Researcher: The target is the peptide methionine sulfoxide reductase MsrA from Geobacter metallireducens: MDETPELEKATFGAGCFWHVEAEFRRVSGVVATHAGYMGGWKDHPTYEEVCSKETGHAEVVEVVYDPARVSYDELLRIFWTIHDPTQLNRQGPDIGTNYRSVIFFHTPEQEQAARLSMEKEGGSGRYSRPIVTEIASASAFWWAEEYHQQYLEKRGGGSCNW

The starting design is an 89-residue minibinder: REEEEKERLLNRLIKEAEDRIEVLEEYLEDPPDDPFFSLEDYKEAYRNYRKHSKREVKKLKKKFPDVDLKEYNKLMKKFEKLFKELEKR

Backbone model:
Amino acid sequence: MDETPELEKATFGAGCFWHVEAEFRRVSGVVATHAGYMGGWKDHPTYEEVCSKETGHAEVVEVVYDPARVSYDELLRIFWTIHDPTQLNRQGPDIGTNYRSVIFFHTPEQEQAARLSMEKEGGSGRYSRPIVTEIASASAFWWAEEYHQQYLEKRGGGSCNW
Amino acid sequence: REEEEKERLLNRLIKEAEDRIEVLEEYLEDPPDDPFFSLEDYKEAYRNYRKHSKREVKKLKKKFPDVDLKEYNKLMKKFEKLFKELEKR
């Protein structure tokens, strides 16, 4: 009668992945997070290469979650609350395509949920500018260096920029 | 080939400056009520950018002494004026 939970993945970019990872790790039902890179052309990118803004990669967090404890729709709700999704290719003072607001979907169901969630959020009246979040199919997830994993839990503070 | 690299590196420096100027102009005109980034976070980011840009232009001039920096220098004069205004806040 013992069953291992069937875990699912969700992948989000919302600026500096240090803060994004910290936010998702607070969520009950999230069992693991990984900071990394996705959506660009360069295989095996380094942090420095991604920061050059020429690889096409976003900084992302891979969220491993138990769908019996937290839904993809709840993860989407959290995603909208942790950043400004109206800032094209930046997040606050962090400028570059690597900091873009993006949802990388892993399934057709996730794509549908993400697009509906974005439509609802855009119609909410909360924003003075249009939502510019990219919704794209997930591709290879490239792990960021170990130094970046759970950065705020290990150290606290610091800038993702320069 | 070397001429293409020179122009690519120069254009990157120019684009980086243009982007920072645009964001900084927006910030100074209408500072956001941003729950995610403080004024000091913006100041620190632009101090870091300033140091980065100075290092990169120095490397570019060393590798390509004939590079035309007129547009870059014009943009950086504008940036420095806006940055000084930000630092006063």
């Amino acid at each position: 009668m013992d069953e291992t939970p069937e875990l699912e993945k969700a992948t989000f970019g919302a600026g500096c992945f240090w803060h994004v990872e910290a936010e998702f790790r607070r969520v009950s039902g999230v069992v693991a997070t990984h900071a990394g890179y996705m959506g660009g052309w360069k295989d095996h990118p380094t942090y420095e290469e991604v920061c050059s803004k020429e690889t096409g990669h976003a900084e992302v967090v891979e969220v491993v979650y138990d769908p019996a404890r937290v839904s993809y729709d709840e993860l989407l709700r959290i995603f909208w609350t942790i950043h400004d999704p109206t800032q094209l290719n930046r997040q606050g003072p962090d400028i570059g395509t690597n900091y873009r607001s993006v949802i990388f979907f892993h399934t057709p169901e996730q794509e549908q949920a993400a697009r509906l969630s974005m439509e609802k959020e855009g119609g909410s009246g909360r924003y003075s500018r249009p939502i510019v979040t990219e919704i794209a199919s997930a591709s290879a997830f490239w792990w960021a260096e170990e130094y970046h994993q759970q950065y705020l839990e290990k150290r606290g503070g610091g800038s993702c920029n320069w | 080939r070397e001429e293409e690299e020179k122009e690519r590196l120069l254009n990157r420096l120019i684009k980086e400056a243009e982007d920072r100027i645009e964001v900084l102009e927006e910030y100074l005109e209408d500072p956001p009520d941003d729950p995610f980034f403080s004024l000091e976070d913006y100041k620190e980011a632009y101090r870091n950018y300033r140091k980065h840009s100075k290092r990169e232009v120095k490397k570019l001039k060393k590798k390509f002494p004939d590079v035309d920096l007129k547009e870059y220098n014009k943009l950086m004069k504008k940036f420095e004026k806006l940055f000084k205004e930000l630092e006063k806040r």

Where does it sit?

Modeller: Every structure and outcome here is computed, not measured. On binder helix 1, Arg8 and Arg12 pair with target Glu54, while Val23 and Glu26 meet target Arg90. Binder Phe36 and Phe37, in a loop, cover target residues 81–83 and 91–93. Helix 2 rests against target Pro93 and Trp162.

Researcher: Binder Arg12 pairs with target Glu54, Phe36 covers target Thr81 to His83, and Asn48 touches target Trp162. Do R12K, F36M and N48L favour binding or disfavour it?

Modeller: Neither, the prediction suggests, so the start remains the working design. Both salt bridges to target Glu54 disappear, Met36 moves to target His19 and Gln91, and Leu48 keeps its contact. A new bridge from binder Asp30 to target Arg129 may compensate.

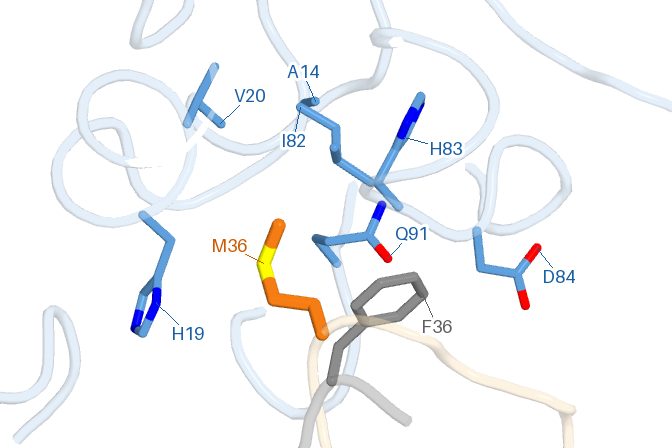
F36M, with the old side chain gray, the new one orange, and target residues including His19, Ile82 and Gln91 blue. In every panel, a dashed line is a polar contact in that particular model; only those that persist from model to model count as bonds in the text.

Researcher: Binder Arg20 touches target Ile95 near Lys53, Tyr46 grazes that isoleucine, and Lys78 has no steady partner. True or false: R20H, Y46F and K78E would outperform the working design.

Modeller: True, as modelled, and all three carry forward. His20 contacts target Ile95 and Trp162, Phe46 settles against Ile95, and Glu78 stays free. Less repulsion from target Lys53 and closer hydrophobic packing could both contribute.

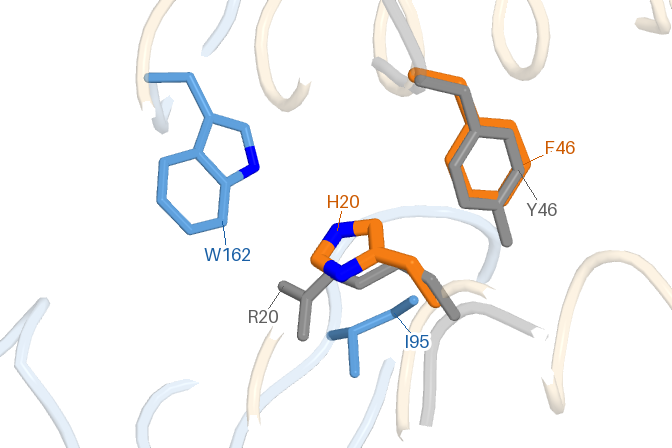
R20H and Y46F with target Ile95 and Trp162.

Researcher: Binder His20 touches target Ile95 and Trp162, while binder Pro31 and Phe64 lack partners. Up, down or flat: binding after H20Y, P31G and F64Y?

Modeller: Predicted flat, so none is kept. Tyr20 retains the packing and adds hydrogen bonds to target Asn161 and Trp162, perhaps offset by a lost bridge between binder Glu26 and target Arg129.

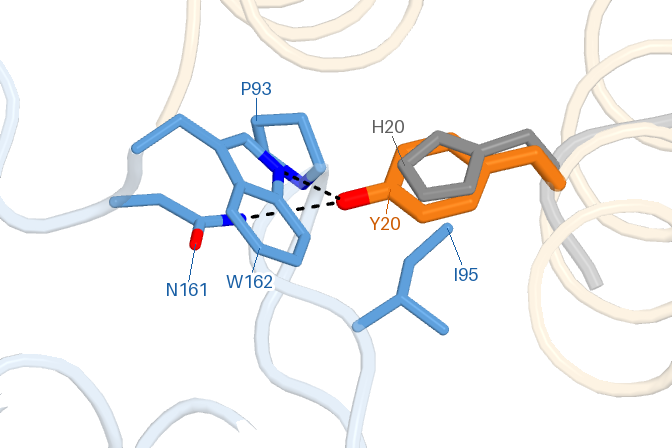
H20Y with target Ile95, Asn161 and Trp162.

Researcher: Binder Phe37 lies along target Gln91, Gly92 and Pro93; binder Arg50 and Lys58 make no lasting contact. What happens to affinity with F37H, R50V and K58R?

Modeller: Predicted affinity falls, and the working design stands. His37 lacks the target Gly92 contact, the other swapped residues stay free, and binder Asn48 leaves target Trp162. Thinner packing may be responsible, but no swap is isolated.

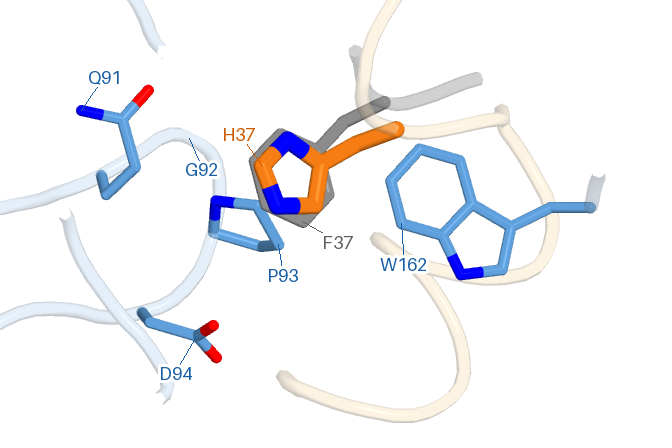
F37H with target Gln91, Gly92 and Pro93.

Researcher: Binder His20 and Val23 share target Ile95, and Tyr42 covers target Gly92 and Pro93. Do H20F, V23D and Y42V favour binding or disfavour it?

Modeller: They strongly disfavour predicted binding and are dropped. No reliable pose emerges to explain why, though putting a charged aspartate against hydrophobic Ile95 could be costly.

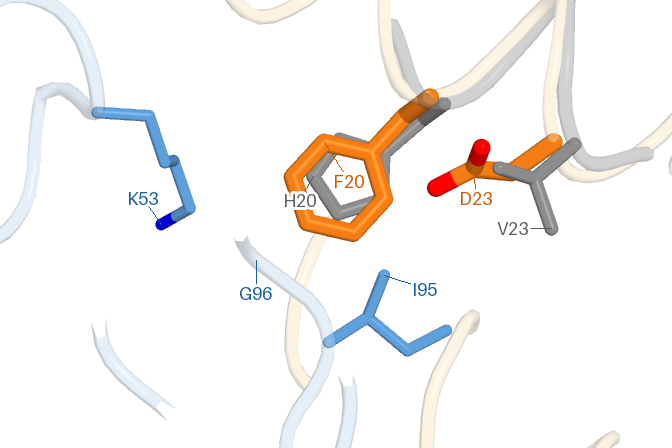
H20F and V23D with target Lys53, Ile95 and Gly96, the old binder superposed on the new pose.

Researcher: Binder Arg12 touches target Ser52, Phe37 target residues 91–93, and Tyr49 target Trp162. True or false: R12Y, F37H and Y49W would beat the working design.

Modeller: False, this design is expected to underperform and is set aside. Tyr12 hydrogen-bonds to the target backbone from Ser52 to Glu54, and His37 keeps the loop contacts, but Trp49 only brushes target Trp162. The new bonds apparently cannot cover the combined cost.

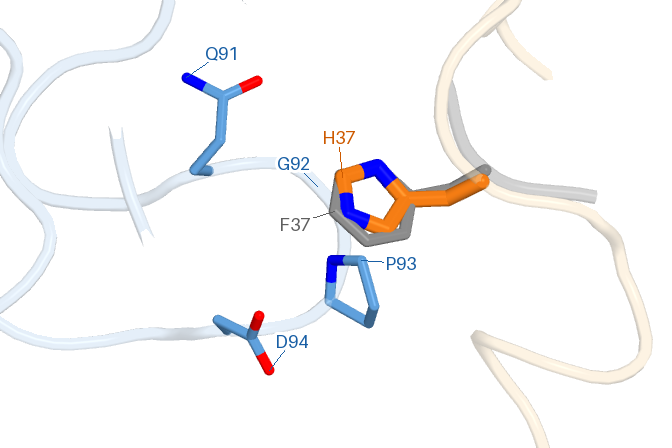
F37H with target Gln91 through Asp94.

Researcher: Binder Glu16 grazes target Trp162, Phe37 covers target residues 91–93, and binder Glu44 has no partner. Up, down or flat after E16D, F37H and E44F?

Modeller: Predicted binding is up, making this the working design. The pose shifts: Asp16 forms a salt bridge with target Lys53, Phe44 meets target Trp18, and His37 touches target Gln91 and Pro93. Binder His52 also hydrogen-bonds to the backbone of target Cys51. Since His37 appears in two poorer designs, the charge pair and aromatic contact seem likelier sources of the gain.

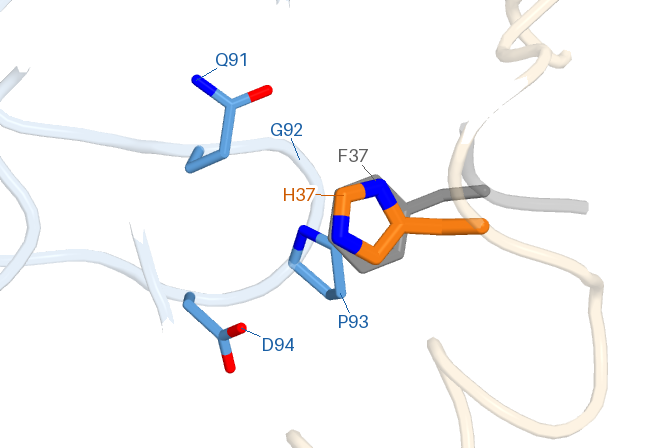
F37H beside target Gln91, Pro93 and Asp94.

Researcher: Binder Glu7, Lys62 and Lys74 have no steady target contacts. What happens to affinity with E7M, K62R and K74R?

Modeller: Computed affinity falls, so they are discarded. None of the replacements engages the target. Binder His52 loses its hydrogen bond, but the contacts do not explain how these swaps act.

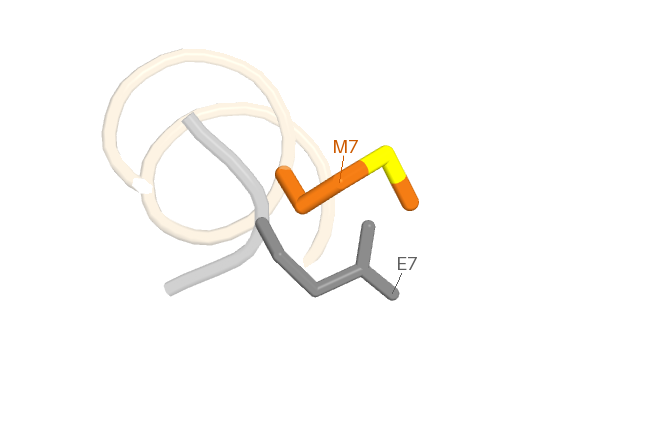
E7M, with no target residue near enough to draw.

Researcher: Binder Leu9, Asp16 and Phe44 meet target Glu54, Lys53 and Trp18, respectively. Do L9I, D16S and F44I favour binding or disfavour it?

Modeller: They disfavour it in the prediction and are not kept. Ile9 and Ser16 lose contact, and Ile44 touches target Trp162 instead of Trp18. Serine cannot form a salt bridge and isoleucine has no ring, so both losses plausibly matter.

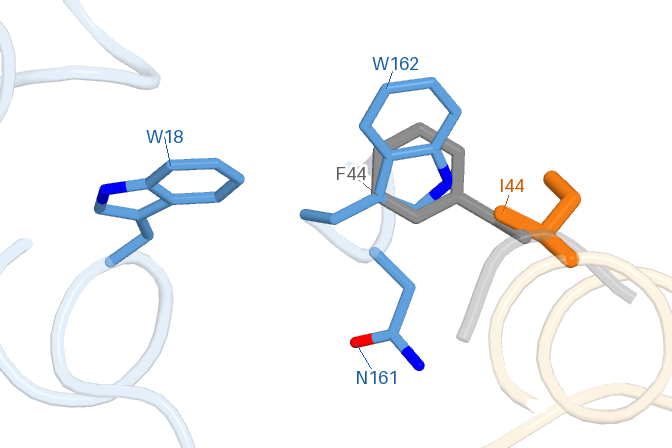
F44I with target Trp18, Asn161 and Trp162.

Researcher: Binder His52 bonds to target Cys51, while binder Lys59 and Phe83 lack partners. True or false: H52R, K59R and F83L would outperform the working design.

Modeller: False, they are predicted to roughly tie, so nothing changes. Arg52 still touches Cys51 but loses the hydrogen bond and nears positive target Lys53. Arg59 pairs with target Glu48, while binder Glu26 loses its bridge to target Arg90. Gains and losses may cancel.

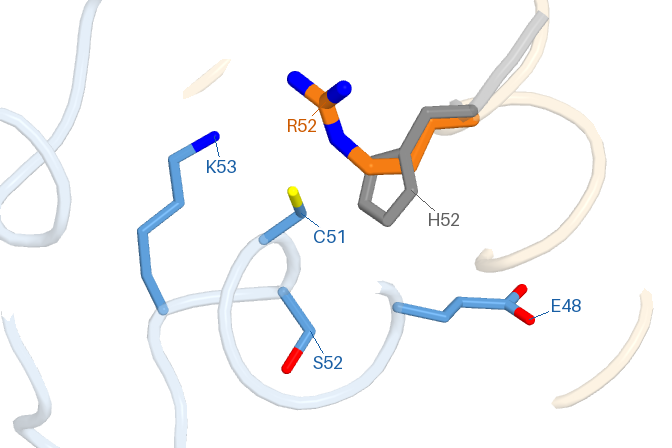
H52R with target Glu48, Cys51 and Lys53.

Researcher: Binder Tyr42 rests on target Gly92 and Pro93. Up, down or flat after Y42V alone?

Modeller: Slightly up, as modelled, and it joins the working design. Val42 keeps Pro93, which binder Tyr27 now reaches too, perhaps because valine leaves room. This suggests the earlier collapse involving Y42V owes more to its companion swaps, although the background differs.

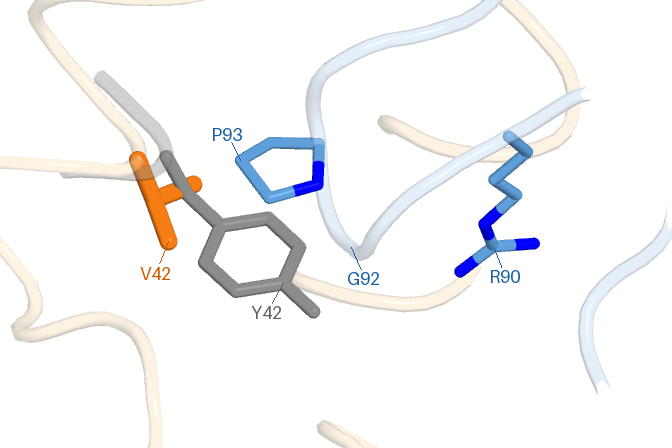
Y42V with target Arg90, Gly92 and Pro93.

Researcher: Binder Val23 touches target Arg90 and Ile95, Phe36 spans target Thr81 to Asp84, and His37 meets target Gln91 and Pro93. What happens to affinity with V23R, F36L and H37V?

Modeller: Predicted affinity falls sharply, and the swaps are dropped. The pose is too uncertain to read. Arginine might repel target Arg90, and the smaller loop side chains might cover less surface.

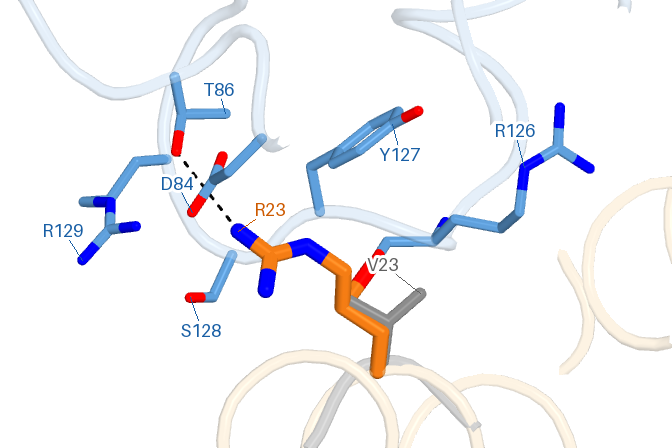
V23R with target Asp84, Arg126 and Arg129, the old binder superposed on the new pose.

Researcher: Binder His52 still bonds to the backbone of target Cys51. Does H52R alone favour binding or disfavour it?

Modeller: Neither, it seems from the prediction, so histidine stays. Arg52 touches Cys51 without that bond and approaches target Lys53. A new bridge from binder Lys59 to target Glu48 may balance this.

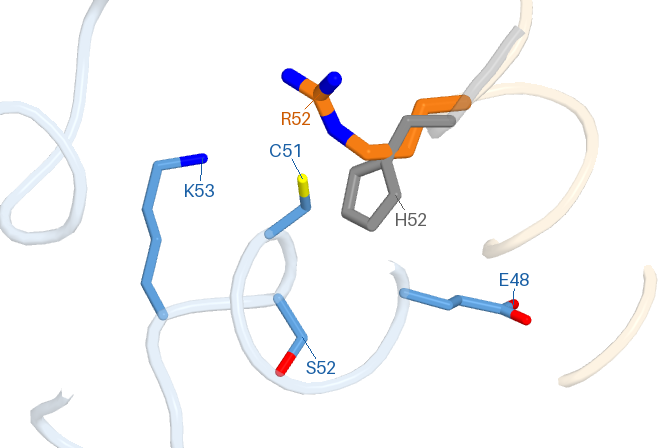
H52R beside target Cys51, Ser52 and Lys53.

Researcher: Binder His20 touches target Ile95, Glu26 pairs with target Arg90, and Phe44 meets target Trp18 and Trp162. True or false: H20N, E26W and F44Y would beat the working design.

Modeller: False, this design is predicted to do far worse and is discarded. Without a dependable pose the cause is unclear, though the swaps remove an acid and alter two hydrophobic contacts at once.

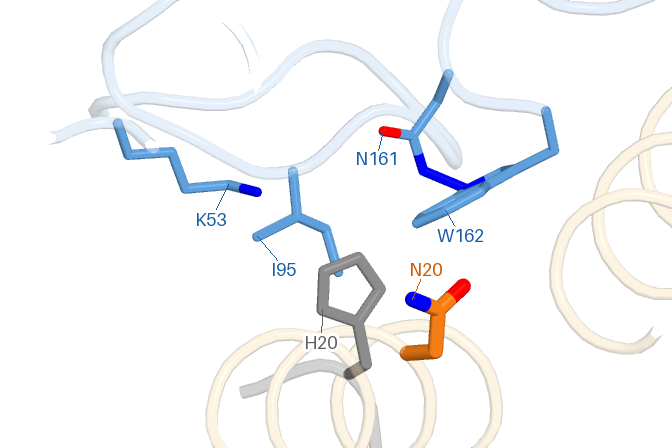
H20N with target Lys53, Ile95 and Trp162.

Researcher: Binder Asp16 pairs with target Lys53, Val42 touches target Pro93, and Phe44 meets both those target tryptophans. Up, down or flat after D16E, V42Y and F44E?

Modeller: Predicted binding is far down, so the working design holds. The pose shifts: Glu16 trades Lys53 for target Trp162, Tyr42 covers target Gly92 and Pro93, and Glu44 has no partner. Position 42 alone has only a slight effect, so the lost bridge and aromatic packing probably matter more.

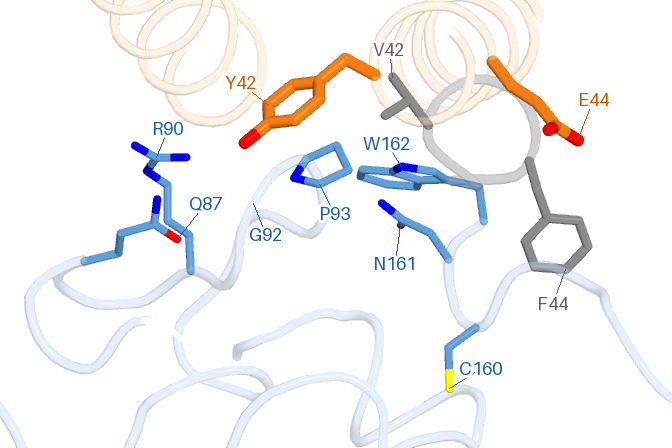
V42Y and F44E with target Gly92, Pro93 and Trp162.

Researcher: Binder Leu9 grazes target Glu54, binder Glu18 is free, and His52 bonds to target Cys51. What happens to affinity with L9I, E18K and H52R?

Modeller: Computed affinity holds about steady, and none is adopted. Ile9 and Lys18 make no lasting contact. Arg52 keeps both the packing and the backbone bond despite nearby target Lys53, again suggesting arginine is tolerated.

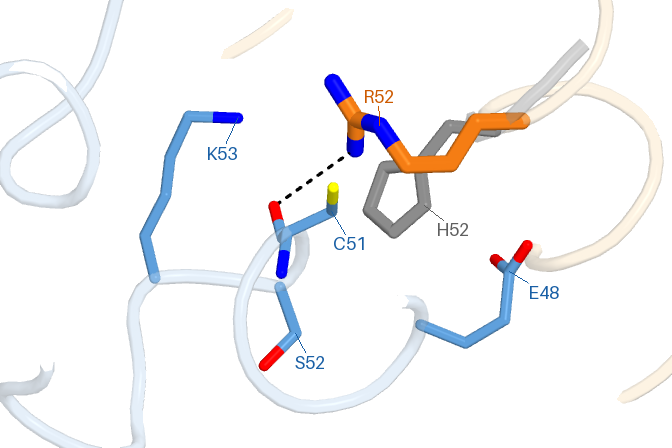
H52R among target Glu48, Cys51, Ser52 and Lys53.

Researcher: Which design is best overall?

Modeller: The one carrying E16D, R20H, F37H, Y42V, E44F, Y46F and K78E. It has a confidently modelled interface and is predicted to bind far better than the start: REEEEKERLLNRLIKDAEDHIEVLEEYLEDPPDDPFHSLEDVKFAFRNYRKHSKREVKKLKKKFPDVDLKEYNKLMKEFEKLFKELEKR

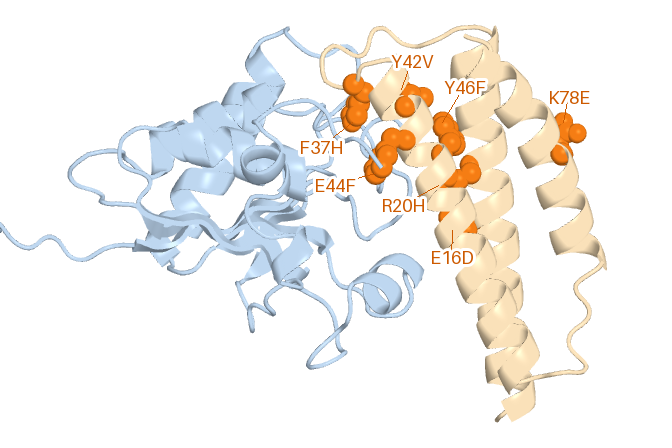
The final complex, with the target pale blue, the binder pale orange, and side chains that differ from the start as orange spheres.

Researcher: What does this target want from a binder?

Modeller: The predictions favour complementary charges along binder helix 1: Arg8 and Arg12 facing target Glu54, Asp16 facing target Lys53, and Glu26 facing target Arg90. They also favour phenylalanine at binder position 44 against target Trp18 and Trp162. Around target Ile95, they prefer a ring such as histidine or tyrosine at binder position 20 and a small hydrophobic residue at 23.

Binder Val42, Tyr27, Ala45 and His37 gather around target Pro93, while binder Phe36 covers target Thr81 to Asp84. Either histidine or arginine at binder position 52 suits target Cys51.

The predictions argue against charging binder position 23, or giving up Asp16 and Phe44 together. Most of these preferences are inferred from grouped swaps, since only Y42V and H52R appear alone.